Engineer: The target is a hemerythrin-like domain-containing protein from Pseudomonadota. Its site is a mostly helical surface mixing hydrophobic, polar and charged side chains, and our binder has two helices and 63 residues.

Target sequence: MMNLTTHLSAVHRHCDDSFAALEQAVRQQDWAGADALCASFCEEMAQHFADEENRLFQALEAATGMRGGPTAVMRFEHEQMRELMEDLNRDLLQRDARGVAATCDTLLVLMQQHNMKEENILYPMCDSRIPDAATLLQELRHVTP

Starting binder: MRKKKRRKRRKKVRGYLEEQEEKLKAPRKEWEESGGSDEAIEAAAKLIILFSEMQQELLKSLR

Predicted structure:
């Protein structure tokens, strides 16, 4: 059955795949490919963060009354990742392969730990406590079944 | 040139992530058994905060 956890975890897998493709392009010194893949990756991450910040987190905060708790941590980690993506773009503009690799290593750790907490704790909490989770799911899918 | 060190680092990161995911199973089971009570939600929130602190320690070691 499709729920918030299943859908959003699949979005994470898609972002993971985009990130891996970017890393491969950089390893192969395919700079034009890396530029395109980085733009796609960043756009996908930005949309995912916006969906969470503007829809999911707000709904959970309203349902639980917790505004300075787990969603505040997730919002902070989103900002950390935004900063890393800015670093990534800067390193790519300069064709700094070593810089890109170092930024990608740091981003990988942050992304995977962030996603793990969401997938194992936050998203199930959302499915359990958000009163109209099915309606929210349709909004996150952008009503394009 | 640095491929071997980077592959070792990625393997260590994967192992660390698997270990962290295993540590989440017991709290998740406890929250599920409580039926999503307010107490279980607070416990889950505290767990997220704890693991975020551990994550920040790992991030410092990578920089």
């Amino acid at each position: 059955m499709m729920n918030l956890t299943t859908h959003l975890s699949a979005v994470h897998r898609h972002c993971d795949d985009s990130f891996a493709a970017l890393e491969q392009a950089v390893r192969q010194q395919d700079w034009a490919g890396a530029d395109a893949l980085c733009a796609s990756f960043c756009e996908e991450m930005a949309q995912h963060f916006a969906d969470e910040e503007n829809r999911l987190f707000q709904a959970l905060e309203a349902a639980t009354g917790m505004r300075g708790g787990p969603t505040a941590v997730m919002r902070f980690e989103h900002e950390q990742m935004r900063e890393l993506m800015e670093d990534l773009n800067r390193d790519l503009l300069q064709r700094d392969a070593r810089g890109v690799a170092a930024t990608c290593d740091t981003l990988l750790v942050l992304m995977q730990q962030h996603n793990m907490k969401e997938e194992n704790i936050l998203y199930p909490m959302c499915d359990s406590r958000i009163p109209d989770a099915a309606t929210l799911l349709q909004e996150l899918r952008h009503v394009t079944p | 040139m640095r491929k071997k060190k980077r592959r070792k680092r990625r393997k260590k990161v994967r192992g660390y992530l698997e270990e962290q995911e295993e540590k989440l199973k017991a709290p998740r089971k406890e929250w599920e058994e409580s039926g999503g009570s307010d107490e279980a939600i607070e416990a889950a929130a505290k767990l997220i905060i704890l693991f975020s602190e551990m994550q920040q320690e790992l991030l410092k070691s990578l920089r």

Analyst: All structures and binding effects here come from computation, not measurement. Each variant is compared with its parent, the best design so far.

Engineer: What happens with F51D and Q56A, in the binder's second helix?

Analyst: Predicted affinity falls. In the parent, F51 rests against target K117 and Q56 hydrogen-bonds to target Q80. The variant has no reliable pose, so I can only infer that a charge suits position 51 poorly.

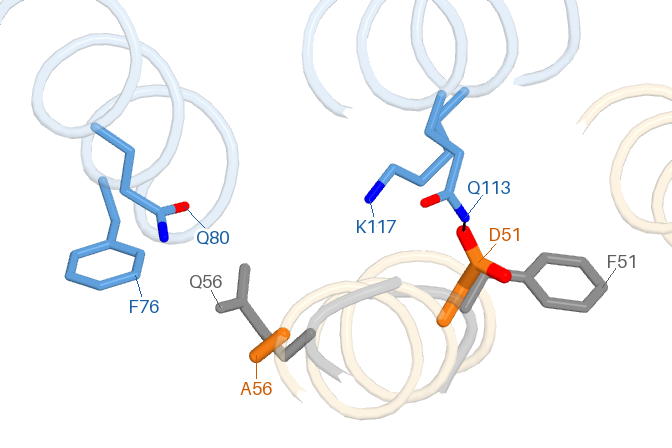
F51D and Q56A near target Q80 and K117, with old side chains gray, new ones orange and target residues blue. Only one of the repeated predictions is pictured each time, with dashes for its possible hydrogen bonds; the text counts only contacts that most of the models share.

Engineer: And I49F with S52Q, on that helix?

Analyst: This is a poorer predicted binder. I49 only grazes target V73, while S52 hydrogen-bonds to target E77 and K117. The larger replacements may not fit, but their placement is uncertain.

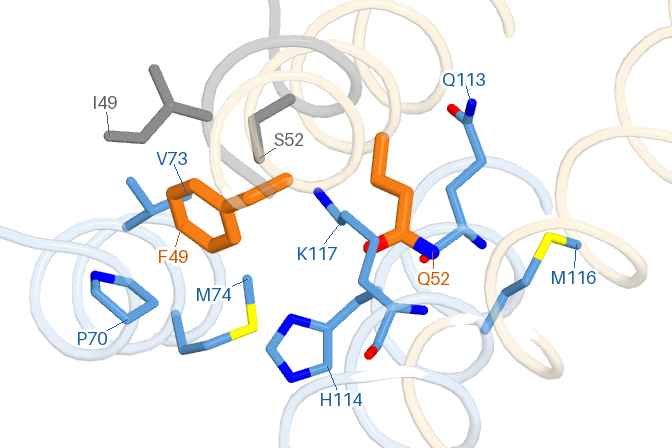
I49F and S52Q laid onto the parent's pose, near target V73 and K117.

Engineer: What about R6N, in the first helix?

Analyst: It is predicted to be tolerated. Asparagine gives up a salt bridge to target D105 and contact with A101, but also removes a positive charge near target R27, which may compensate.

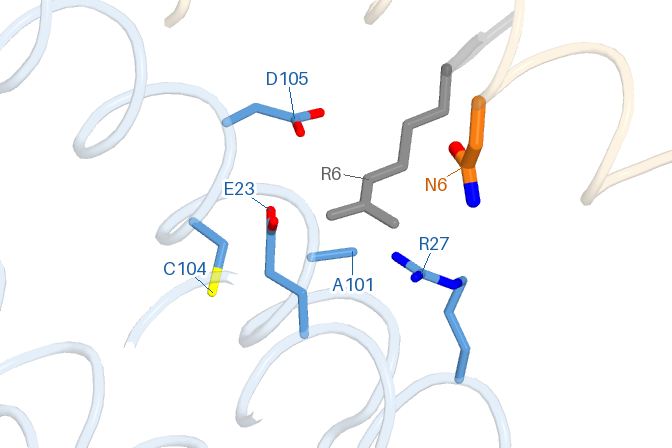
R6N beside target R27, A101 and D105.

Engineer: Further along that helix, E21D?

Analyst: Predicted affinity holds steady. The shorter side chain keeps both the negative charge and the contact with target M116.

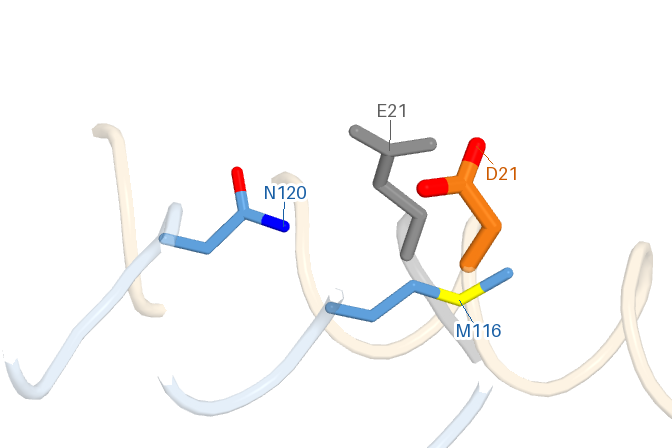
E21D with target M116 and N120.

Engineer: And L17M, a turn earlier?

Analyst: That is predicted to be tolerated. Leucine touches target Q112, Q113 and M116, and methionine, similarly hydrophobic, keeps the glutamine contacts. The starting design remains the parent.

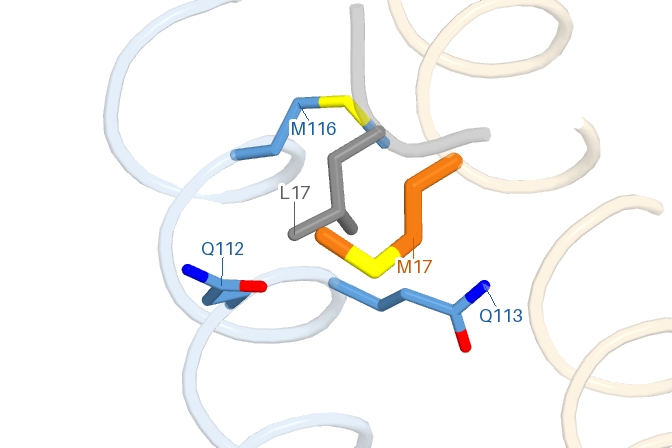
L17M near target Q112, Q113 and M116.

Engineer: What does P27S do, within the first helix?

Analyst: Predicted affinity rises sharply, making this the parent. Proline has no stable target contact and serine only brushes target I121, so direct contact explains little. Proline disrupts helical hydrogen bonding, and removing it may let the helix settle better. Binder L24 and I48 gain contact with target K117, though some contacts elsewhere disappear.

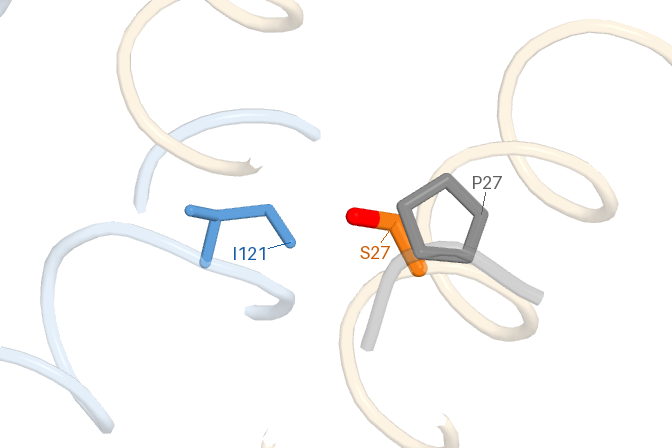
P27S beside target I121.

Engineer: How about Q56T, in the second helix?

Analyst: Predicted affinity is essentially unchanged, although threonine loses the hydrogen bond to target Q80. That bond looks dispensable, which casts suspicion on F51D in the earlier pair.

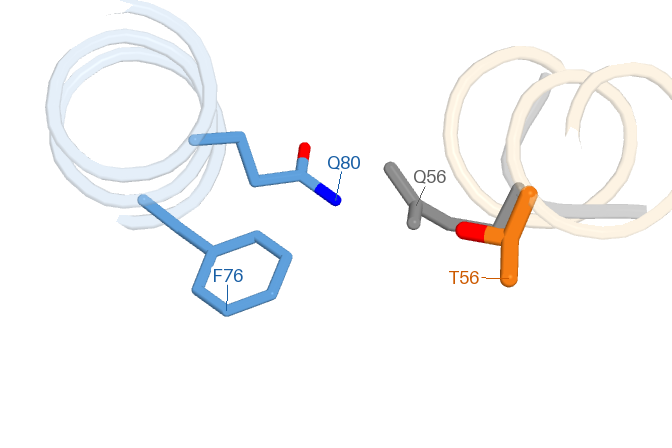
Q56T near target F76 and Q80.

Engineer: And L17A with L24I, in the first helix?

Analyst: Together they are predicted to be severely damaging. I24 keeps leucine's contacts with target M116, K117, N120 and I121, but A17 loses target Q112 and scarcely reaches Q113 and M116. Lost bulk at 17 is the likelier cause, though neither mutation is isolated.

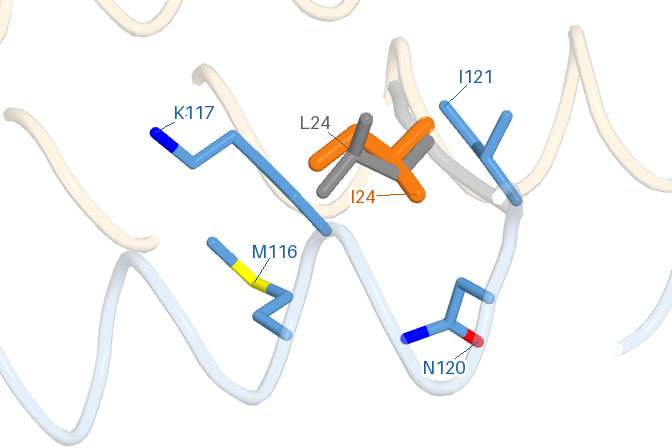
L24I among target M116, K117, N120 and I121.

Engineer: What about I41M, early in the second helix?

Analyst: It gives a better predicted binder and is carried forward. Methionine retains isoleucine's contacts with target M125 and R129 and adds T64 and M66. Its longer, flexible chain seems to span this patch better.

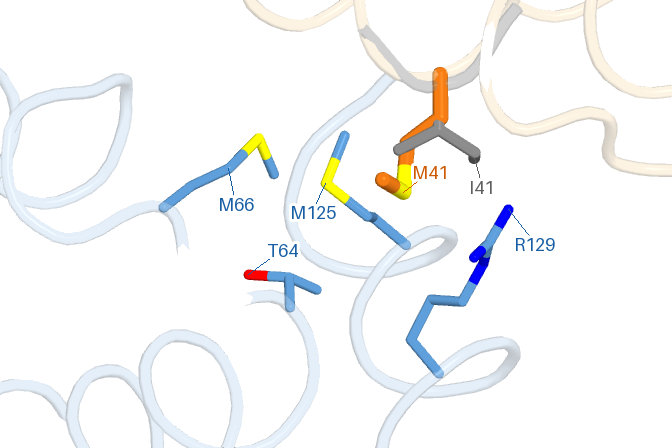
I41M with target T64, M66, M125 and R129.

Engineer: And V13I with L58F, one on each helix?

Analyst: Predicted affinity rises, and both join the parent. V13 touches only target V109, whereas I13 also reaches D105 and L108. F58 settles against target V109, which leucine only skims. Fuller hydrophobic packing by either could be responsible.

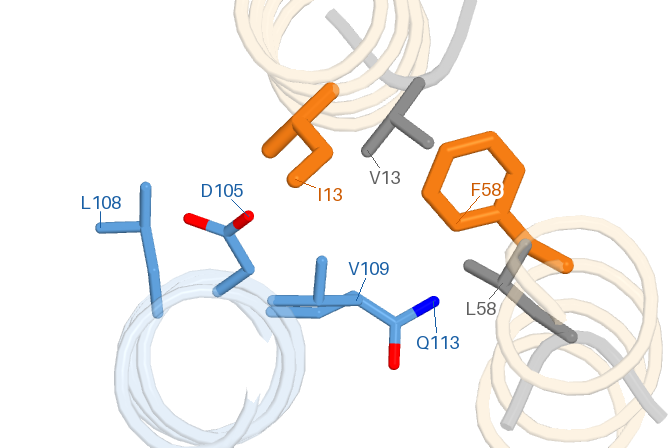
V13I and L58F near target D105, L108 and V109.

Engineer: What comes of L24Q with M41F?

Analyst: The pair is predicted to be tolerated, but isn't kept. Q24 loses target I121 while hydrogen-bonding to the backbone of target K117, perhaps an even trade. F41 covers the same residues as methionine.

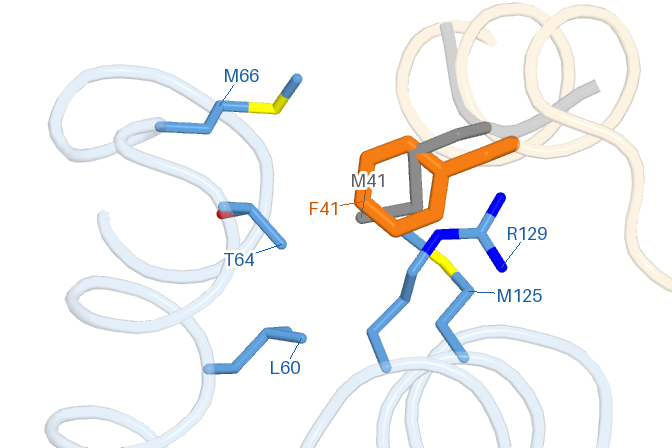
M41F beside target T64, M66, M125 and R129.

Engineer: And R2S with W31H, at opposite ends of the first helix?

Analyst: Predicted affinity falls steeply, and the pose changes. R2 lies against the like-charged target R98, and W31 against target P124 and M125, but neither replacement holds a contact. Losing tryptophan's hydrophobic surface plausibly matters more.

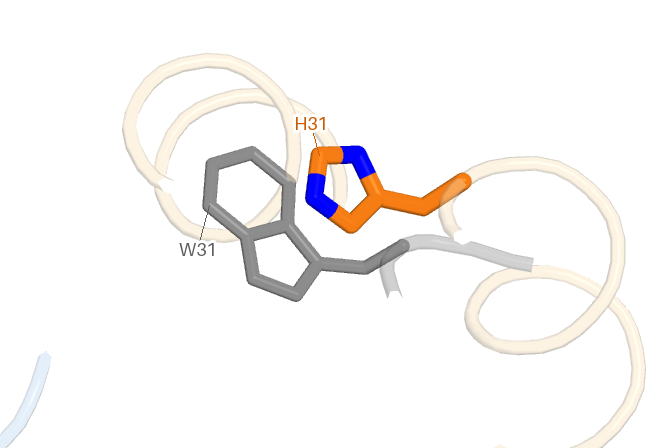
W31H with the parent laid onto the new pose and no target residue close enough to draw.

Engineer: What about E21R with W31L?

Analyst: Predicted affinity stays level, so the parent stands. R21 still touches target M116 despite the reversed charge, and L31 trades target P124 and M125 for I121. Position 31 may need hydrophobic character more than tryptophan itself.

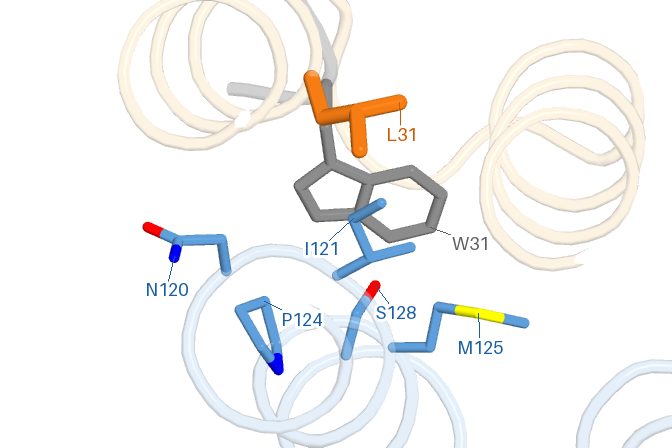
W31L near target I121, P124 and M125.

Engineer: And Q55A, in the second helix?

Analyst: It is predicted to be tolerated. Alanine keeps contact with target Q113 but loses L110 and the hydrogen bond to target E77, so neither appears essential.

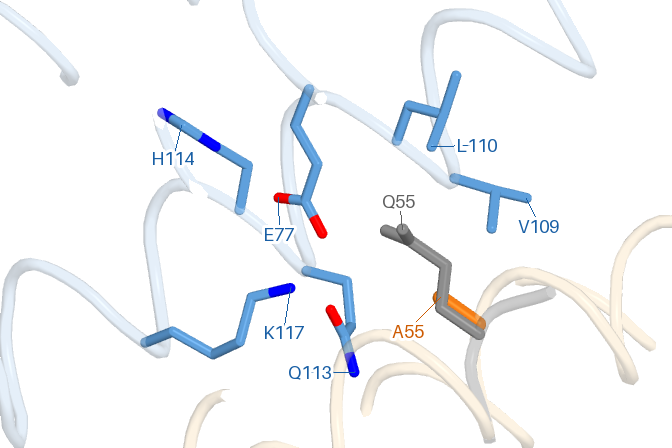
Q55A with target E77, L110 and Q113.

Engineer: How do Q20L and R28Y fare, in the first helix?

Analyst: They make a much poorer predicted binder. Q20 hydrogen-bonds to target Q113, while leucine finds no lasting partner. Y28 retains arginine's contact with target P124 but loses N120. Either loss at these polar target residues could contribute.

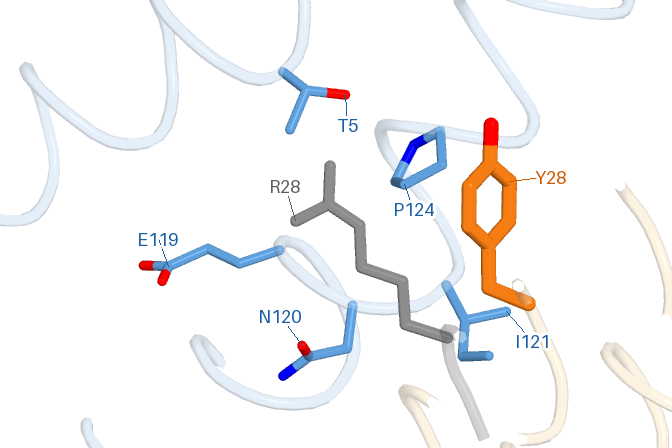
R28Y near target E119, N120 and P124.

Engineer: And A44Q with F58V, in the second?

Analyst: Predicted affinity hardly moves. Q44 meets target I121 more fully than alanine does, while V58 loses target V109. The effects may cancel, or both may be small. Binder Q20 also loses its bond to target Q113, so that bond alone may not explain the previous result.

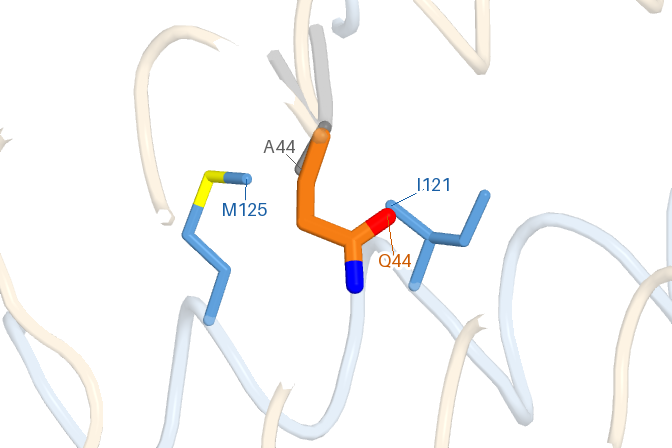
A44Q beside target I121 and M125.

Engineer: What about Y16F, in the first helix, with A44G?

Analyst: The combination is predicted to be advantageous and becomes the parent. Tyrosine hydrogen-bonds to target Q113, whereas phenylalanine, lacking the hydroxyl, lies against the hydrophobic target V109. Glycine, like alanine, only grazes target I121 and M125. That points toward F16 without isolating it.

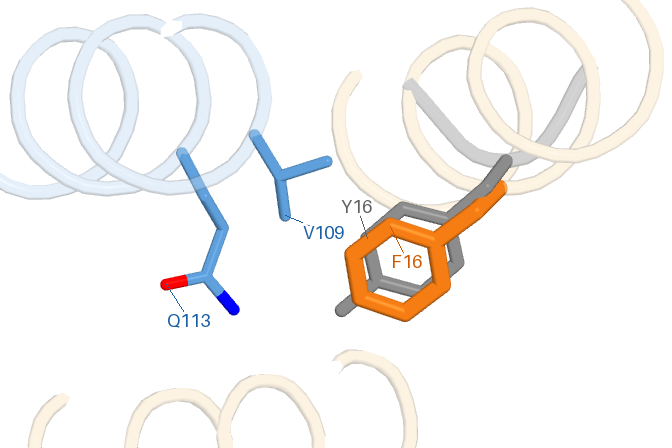
Y16F with target V109 and Q113.

Engineer: And R6W with I13Y?

Analyst: Predicted affinity falls. W6 forfeits arginine's salt bridges to target E23 and D105, and Y13 keeps target D105 and V109 but loses L108. Since R6N is tolerated in the starting design, tyrosine's fit may matter more, though the parents differ.

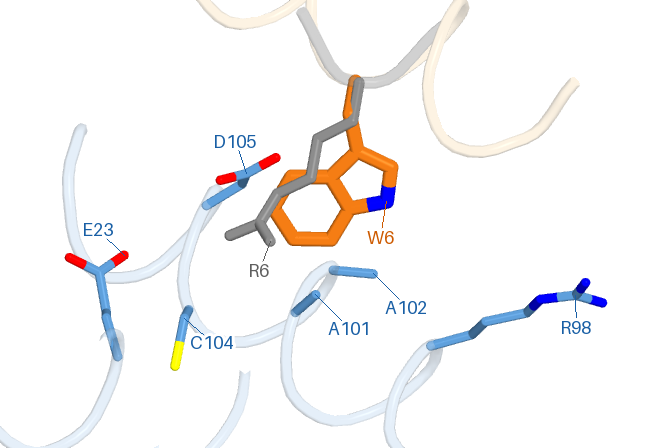
R6W near target E23, A101 and D105.

Engineer: Which design is best overall?

Analyst: The one carrying V13I, Y16F, P27S, I41M, A44G and L58F. It is a far better predicted binder than the start, with a confidently modelled interface.

Final sequence: MRKKKRRKRRKKIRGFLEEQEEKLKASRKEWEESGGSDEAMEAGAKLIILFSEMQQEFLKSLR

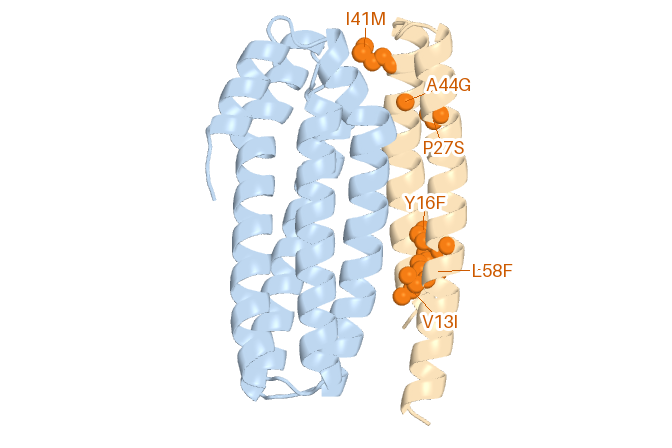
The final complex, with the target pale blue, the binder pale orange and side chains that differ from the start as orange spheres.

Engineer: So what does this target want from a binder?

Analyst: The predictions favor hydrophobic coverage along both helices. Binder I13, F16, F58 and L59 surround target V109, while binder L17, L24, I48 and F51 cover the region around target M116, K117 and I121. Near target M125, they favor a sizeable hydrophobic residue at binder position 31 and a far-reaching one, such as methionine, at 41.

Polar contacts accompany this packing: binder arginines pair with target E23 and D105, binder Q20 and R28 meet target Q113 and N120, and binder D38 pairs with target R129. The hydrogen bonds from binder positions 55 and 56 look optional.

The clearest thing the predictions disfavor is proline at binder position 27. Less certainly, because those mutations come in pairs, they argue against alanine at 17, histidine at 31, aspartate at 51, extra bulk at 49 and 52, large aromatics at 6 and 13, and replacing both Q20 and R28 with less polar residues.